The target was an alpha/beta hydrolase from Propionibacteriaceae.

Target sequence: MRFADRVADYANVLAAQARSLVPRRTPPAAPWGRDQRVLLLPGVWENPRYLSGLADWLGEHGWSTRTVPRLNWNTFTLARSARIVAAELERLGAAEDPVLVVAHSKGGLIAKHVMADPAYGDLIAGCVAVSTPFEGSWLAGLFLPGFGVRNLRSRNAAIRALALQAEVNARIVSIYPRMDPHVPEGSRLAGAAANIEIDTTGHFRVLDHRDARAAILAGLDQLAG

Starting minibinder sequence: DENFTPEEKAMIMQMAIYLALRALNREEGLSEEETLEQTRDFLEQLFTDEQIAEFFKELKAMQ

Backbone model:
Amino acid sequence: MRFADRVADYANVLAAQARSLVPRRTPPAAPWGRDQRVLLLPGVWENPRYLSGLADWLGEHGWSTRTVPRLNWNTFTLARSARIVAAELERLGAAEDPVLVVAHSKGGLIAKHVMADPAYGDLIAGCVAVSTPFEGSWLAGLFLPGFGVRNLRSRNAAIRALALQAEVNARIVSIYPRMDPHVPEGSRLAGAAANIEIDTTGHFRVLDHRDARAAILAGLDQLAG
Amino acid sequence: DENFTPEEKAMIMQMAIYLALRALNREEGLSEEETLEQTRDFLEQLFTDEQIAEFFKELKAMQ
Repeated sequence: MRFADRVADYANVLAAQARSLVPRRTPPAAPWGRDQRVLLLPGVWENPRYLSGLADWLGEHGWSTRTVPRLNWNTFTLARSARIVAAELERLGAAEDPVLVVAHSKGGLIAKHVMADPAYGDLIAGCVAVSTPFEGSWLAGLFLPGFGVRNLRSRNAAIRALALQAEVNARIVSIYPRMDPHVPEGSRLAGAAANIEIDTTGHFRVLDHRDARAAILAGLDQLAG
Repeated sequence: DENFTPEEKAMIMQMAIYLALRALNREEGLSEEETLEQTRDFLEQLFTDEQIAEFFKELKAMQ
């Protein structure tokens, strides 16, 4: 196969993966500024609108939600992602009234980074993290055909450093499927407010599971109380 | 199996990432500058500085 043909094949696979995760655009969320406020954080290669179905579910249960459009496809480093998220949280008034986060995958690592770094202050009161690779690499969840995972190991230093920040784990509820091929290390978080395994499989499928949605609401209630 | 060198494999993947981000960003109305910023930051998580420099050199040459 020629060089250019291989490039095109891989580009099509990567673009198709991202498109399969993005729902049609939805109307703007309910007004912000009441109690029960949630910031939604997606995983890598997930557009912020990816979580719009979950946003609708949370709205039906009294939670107002917002996203972080500047994350785009969430391809930035954890440190840069944390700066982007912190800036949005300050714009939303979180410095005065910290908000809760519901996060998918890499989004949970970003939330923990903001919670653990004293330079940001107390912007996030707590996080419900779904399928977050606290002990692994968020990039392993992205299909990279023909690319060696050795670079992923060298980039795990940021995740390993974040894992040492265990005090904030008490403000995190970790929710995860029984089997997640994208997170072989699992998502159980030592010292978490709760670890909740859902009887389903799949890194993305868990978000739509009835029991996972109920666990998210229960986690938010626990962290708000 | 492929007969591409490791250098060629790295270039193939970097080009594929850039082209995928460009297509996705065009659909969202985002600029080429935003695409290049996203590409550089993502590549820095996956590739060496030498590989990335060669990618951007090659990208400029492909006018």

All structures and outcomes described here were computed rather than measured, and real binding may differ.

The p.Glu2Leu + p.Glu28Arg candidate was predicted to lose much of the starting design's affinity. Binder Glu2 had no stable contact, whereas Glu28, in the first helix, had formed a salt bridge with target Arg49. Opposing two arginines may have been repulsive, although no reliable complex emerged to show this.

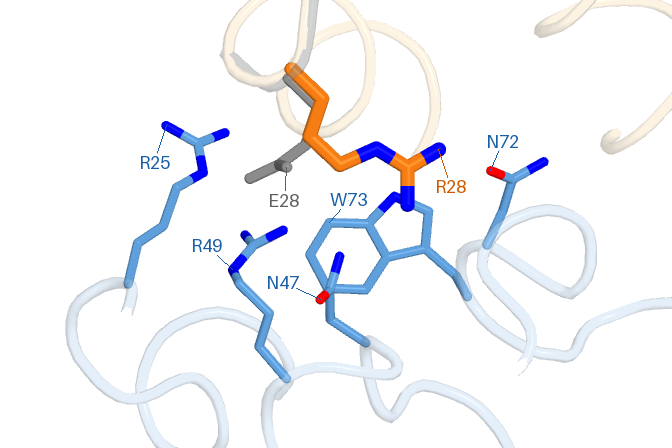
p.Glu28Arg overlaid on the earlier pose near target Arg49, with the old side chain gray, the new one orange and target residues blue. These views use one predicted model apiece and draw its polar contacts as dashes; the description keeps to bonds found in a majority of the models.

The modelled effect of p.Glu28Lys + p.Phe42Leu + p.Gln45Met was to reduce binding sharply. In the binder's second helix, Phe42 had rested against target Val44, Trp45, Thr75, Leu139 and Leu142, and Gln45 had hydrogen-bonded to the target's Thr75 backbone. The pose became uncertain, leaving the smaller side chain, the missing amide and the charge reversal all possible causes.

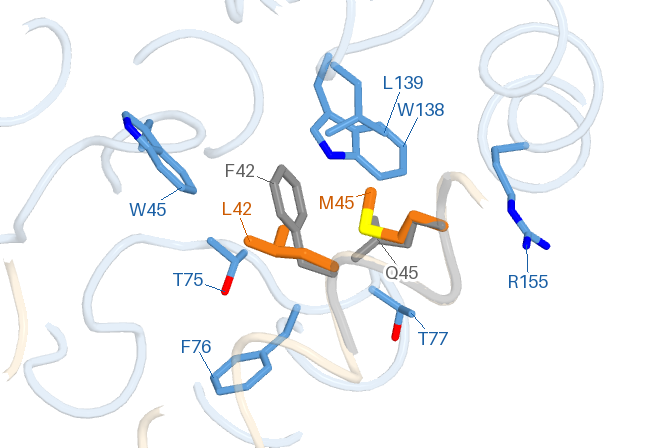
p.Gln45Met and p.Phe42Leu overlaid on the earlier pose near target Trp45, Thr75 and Trp138.

For p.Ile12Asp + p.Phe42Ser, the computed outcome was strongly negative. Binder Ile12, in the first helix, had covered target Phe3, Arg6, Val7 and Tyr10. Aspartate paired with Arg6 but abandoned both rings, while Ser42 kept only a hydrogen bond to the target's Thr75 backbone. These polar contacts apparently could not replace hydrophobic burial.

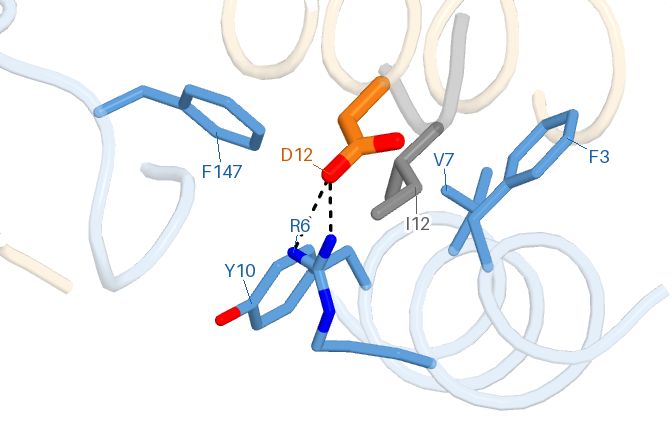
p.Ile12Asp beside target Phe3, Arg6, Val7 and Tyr10.

In the model, p.Phe4Leu + p.Phe42Trp made the binder less adherent. Leu4, in the binder's N-terminal loop, retained target Arg6 but lost Arg2 and Phe3. Despite its size, Trp42 no longer engaged target Leu139 or Leu142, suggesting a poorer fit.

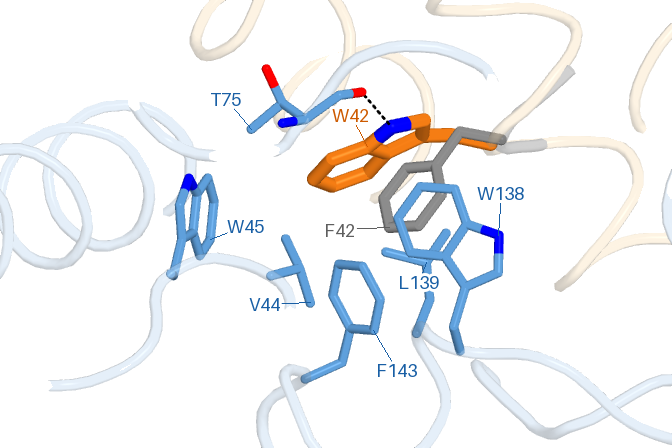
p.Phe42Trp near target Val44, Trp45 and Leu139, with the old binder overlaid on the new pose.

Against the running best, p.Asn3Asp + p.Leu30Tyr + p.Gln38Glu showed superior predicted binding. In the loop between the binder's helices, Tyr30 lay against target Asn72, which leucine had only grazed. Binder Glu38 kept its contact with target Phe76 and added a hydrogen bond to Asn72, while Asp3 made no lasting contact. Closer engagement of Asn72 plausibly explained the gain, and all three mutations were carried forward.

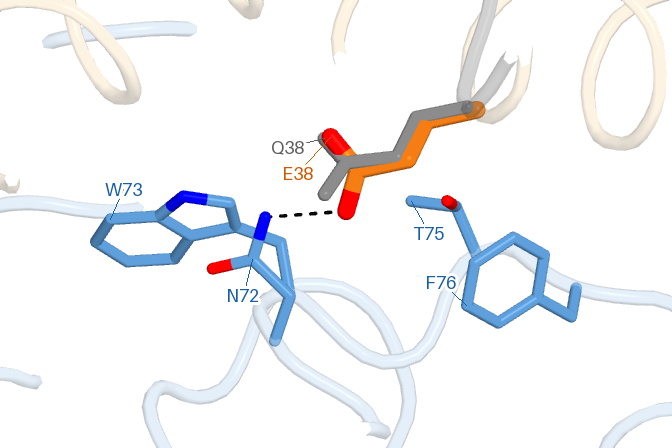
p.Gln38Glu beside target Asn72 and Phe76.

The p.Tyr30Leu + p.Thr48Ser candidate was expected to lose considerable affinity, and it could not be placed reliably. Because binder Thr48, in a loop, had no stable contact, removing the ring from target Asn72 seemed the likelier cause.

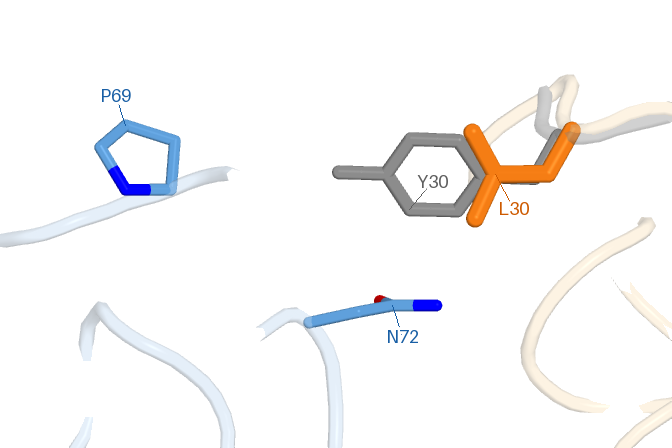
p.Tyr30Leu overlaid on the earlier pose near target Pro69 and Asn72.

Predicted binding was essentially unchanged by p.Glu37Ile + p.Glu44Gln. In the binder's second helix, Ile37 gave up a salt bridge with target Arg80 but lay against both that residue and Phe76, perhaps an even exchange. Binder position 44 remained peripheral, and neither mutation was retained.

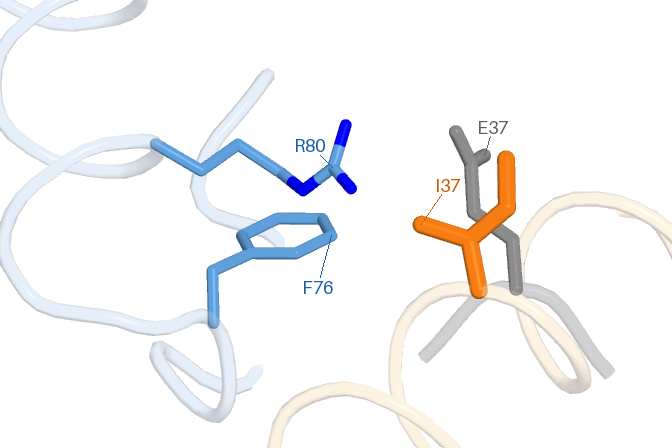
p.Glu37Ile beside target Phe76 and Arg80.

Computation gave a markedly negative outcome for p.Asn25His + p.Tyr30Leu. Binder Asn25, in the first helix, had hydrogen-bonded to target Asn72 and Trp73. Histidine merely brushed Trp73 and Leu30 scarcely reached Asn72, so both mutations appeared to loosen the hold on this target loop.

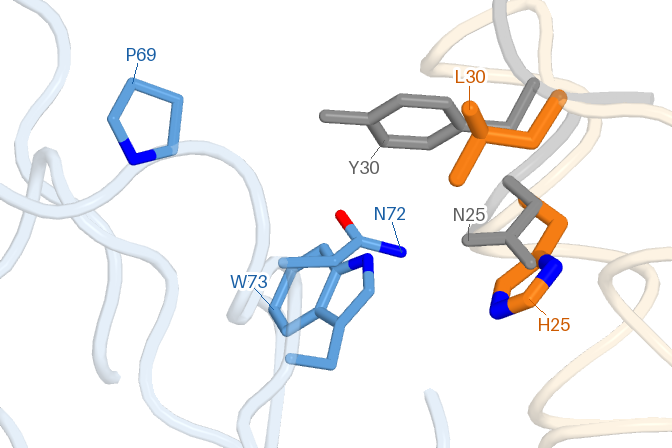
p.Asn25His and p.Tyr30Leu near target Pro69, Asn72 and Trp73.

The p.Ile12Leu + p.Glu28Ile pair left the modelled binder far less adherent. Binder Leu12 preserved isoleucine's partners, but Ile28 lost the salt bridge with target Arg49 and most of the contact with Trp73. This pointed to the missing carboxylate, without excluding a subtler misfit of leucine.

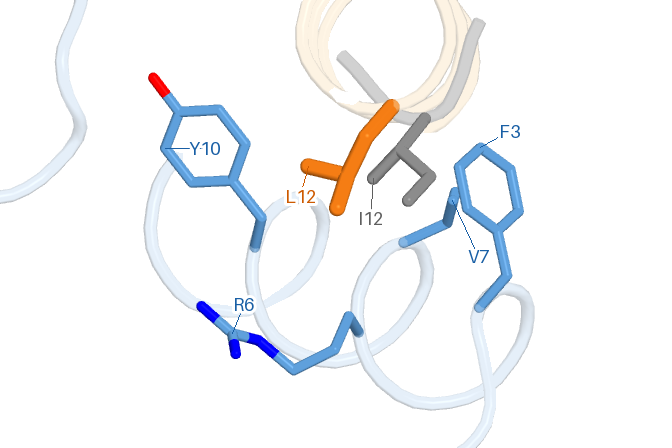
p.Ile12Leu beside target Phe3, Arg6, Val7 and Tyr10.

The predicted binding of p.Glu34Asp + p.Glu37Ile surpassed that of the running best. In the binder's second helix, the shorter Asp34 hydrogen-bonded to target Asn72, where glutamate had found no stable partner, and Ile37 again met target Phe76 and Arg80. Since Ile37 had been part of a neutral pair, Asp34 probably contributed, although it was never tested alone. Both mutations entered the running best.

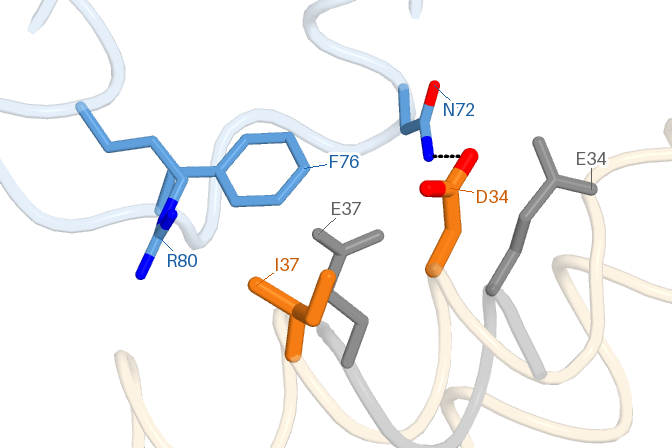
p.Glu37Ile and p.Glu34Asp near target Asn72, Phe76 and Arg80.

The p.Lys9Glu + p.Thr48Ser candidate was predicted to lose affinity. Neither binder position had made a stable contact, and Ser48 only skimmed target Arg153. Elsewhere, binder Glu28 left target Trp73 and binder Gln45 switched hydrogen-bond partners, but the contacts offered no clear explanation.

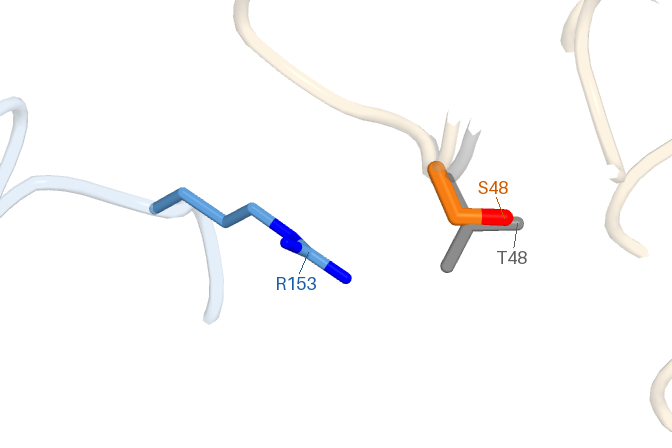
p.Thr48Ser near target Arg153.

The computed effect of p.Glu8Asp + p.Tyr30Glu + p.Thr48Pro was a steep reduction in binding, with no dependable pose. Binder Glu8 had touched target Phe3, and Tyr30 had by now bonded to the target's Pro69 backbone while lying against Asn72 and Trp73. Glutamate probably could not replace that ring, though proline might also have strained the binder's loop.

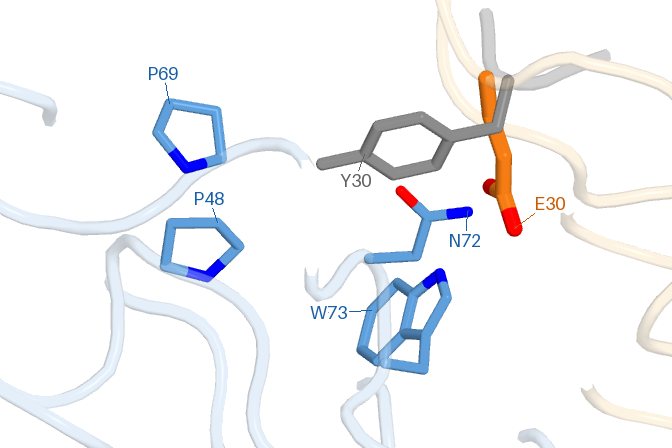
p.Tyr30Glu overlaid on the earlier pose near target Pro69, Asn72 and Trp73.

For p.Asp1Gly + p.Leu24Phe + p.Phe42Val, the predicted outcome was heavily unfavorable, and the pose was uncertain. Binder Asp1 had been marginal, but Leu24, in the first helix, had fitted among target Ala15, Ala18, Trp45 and Trp73. Phenylalanine may have crowded that space while Val42 underfilled its own.

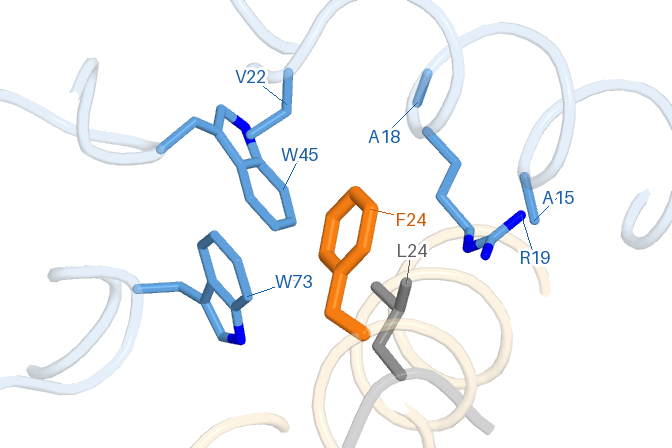
p.Leu24Phe among target Ala15, Ala18, Trp45 and Trp73.

In the prediction, p.Tyr30Ile + p.Glu38Gln weakened the binder's hold. Binder Ile30 kept target Asn72 but lost Pro69 and Trp73, while Gln38 kept target Phe76 but lost Asn72. Sparser coverage of this loop was the probable cause.

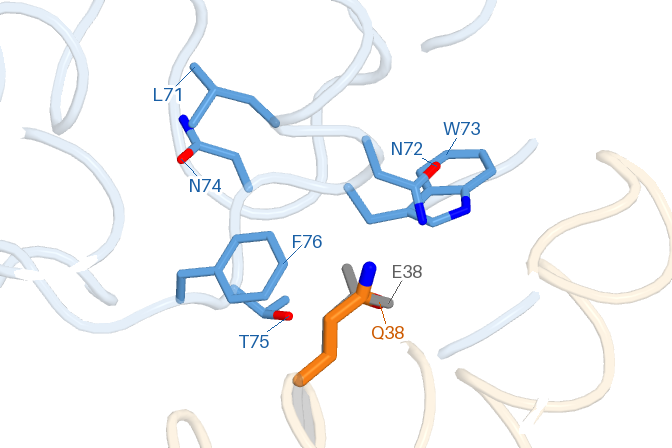
p.Glu38Gln near target Asn72 and Phe76.

The p.Asp1Leu + p.Phe4Met + p.Tyr30Phe candidate was indistinguishable from the running best in modelled binding and was not retained. Binder Leu1 had no stable partner, and Met4 touched only target Arg6. Binder Phe30 lost the bond to the target's Pro69 backbone but met Pro48, Asn72 and Trp73, suggesting that the ring mattered more than its hydroxyl.

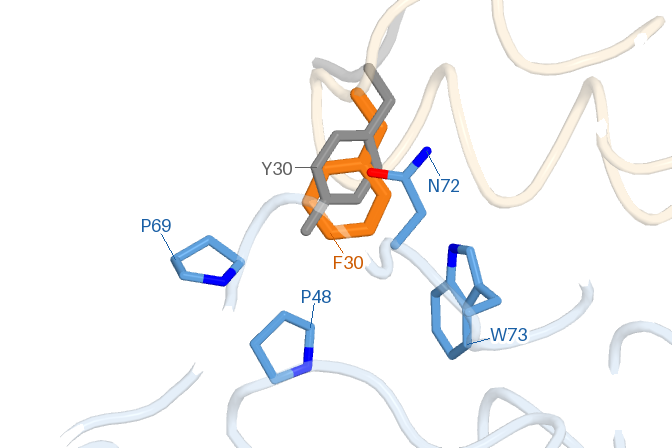
p.Tyr30Phe among target Pro48, Pro69, Asn72 and Trp73.

The p.Phe4Tyr + p.Leu24Ile candidate was expected to keep the affinity of the running best, which it did not replace. Binder Tyr4 still met target Phe3 and Arg6 and bonded to the Met1 backbone. Binder Ile24 preserved leucine's packing and added a backbone hydrogen bond to target Trp73, so similar shapes seemed to be tolerated.

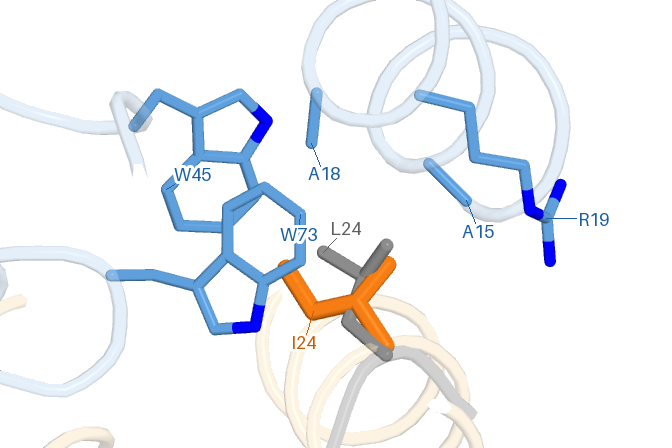
p.Leu24Ile among target Ala15, Ala18, Trp45 and Trp73.

Predicted binding was greatly reduced by p.Leu19Gly + p.Leu24Ala + p.Glu44Asp, and no reliable complex was obtained. Binder Leu19 and Glu44 had been peripheral. Ala24 presumably left a gap beside target Trp45 and Trp73, while glycine may have destabilized the binder's first helix.

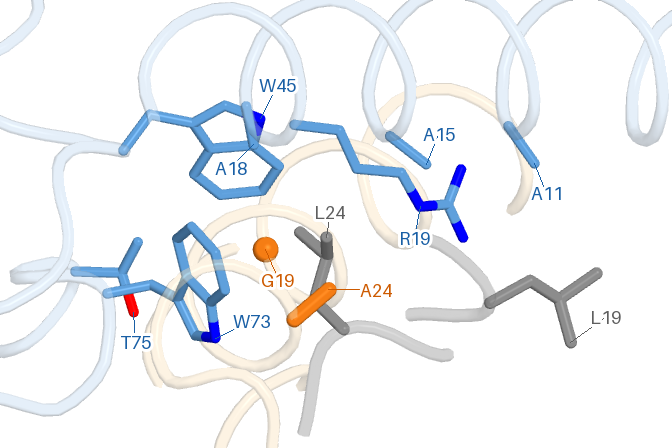
p.Leu24Ala and p.Leu19Gly overlaid on the earlier pose near target Ala11, Ala15, Trp45 and Trp73.

The best design overall carried p.Asn3Asp + p.Leu30Tyr + p.Glu34Asp + p.Glu37Ile + p.Gln38Glu. It had a confidently modelled interface and was predicted to bind far better than the starting design.

Final sequence: DEDFTPEEKAMIMQMAIYLALRALNREEGYSEEDTLIETRDFLEQLFTDEQIAEFFKELKAMQ

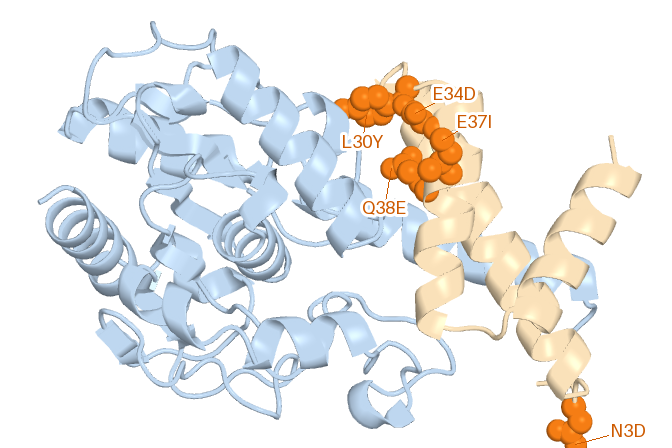
The whole final complex, with the target pale blue, the binder pale orange and side chains that differ from the start as orange spheres.

Although mutations were only tested in combination, the predictions favored a closely fitted hydrophobic interface. Binder Ile12 covered the target's N-terminal helix, a medium-sized aliphatic residue at position 24 sat against target Trp45 and Trp73, and binder Phe42 reached target Trp45, Leu139 and Leu142. Binder Met13, Ala16, Ala20 and Leu46 extended this surface but were never varied.

Around the target's Asn72 and Trp73, the predictions favored an aromatic ring at binder position 30, with Asn25, Asp34 and Glu38 supplying polar partners. Binder Glu28 complemented target Arg49, and the unvaried Glu27 and Asp41 paired with target Arg19 and Arg80. The binder's N-terminal loop and position 37 appeared more tolerant. The changes to avoid, on these predictions, were losing the acid at binder position 28, the ring at 30 or the amide at 25, making position 12 polar, greatly resizing position 24, and replacing Phe42 with anything smaller or larger.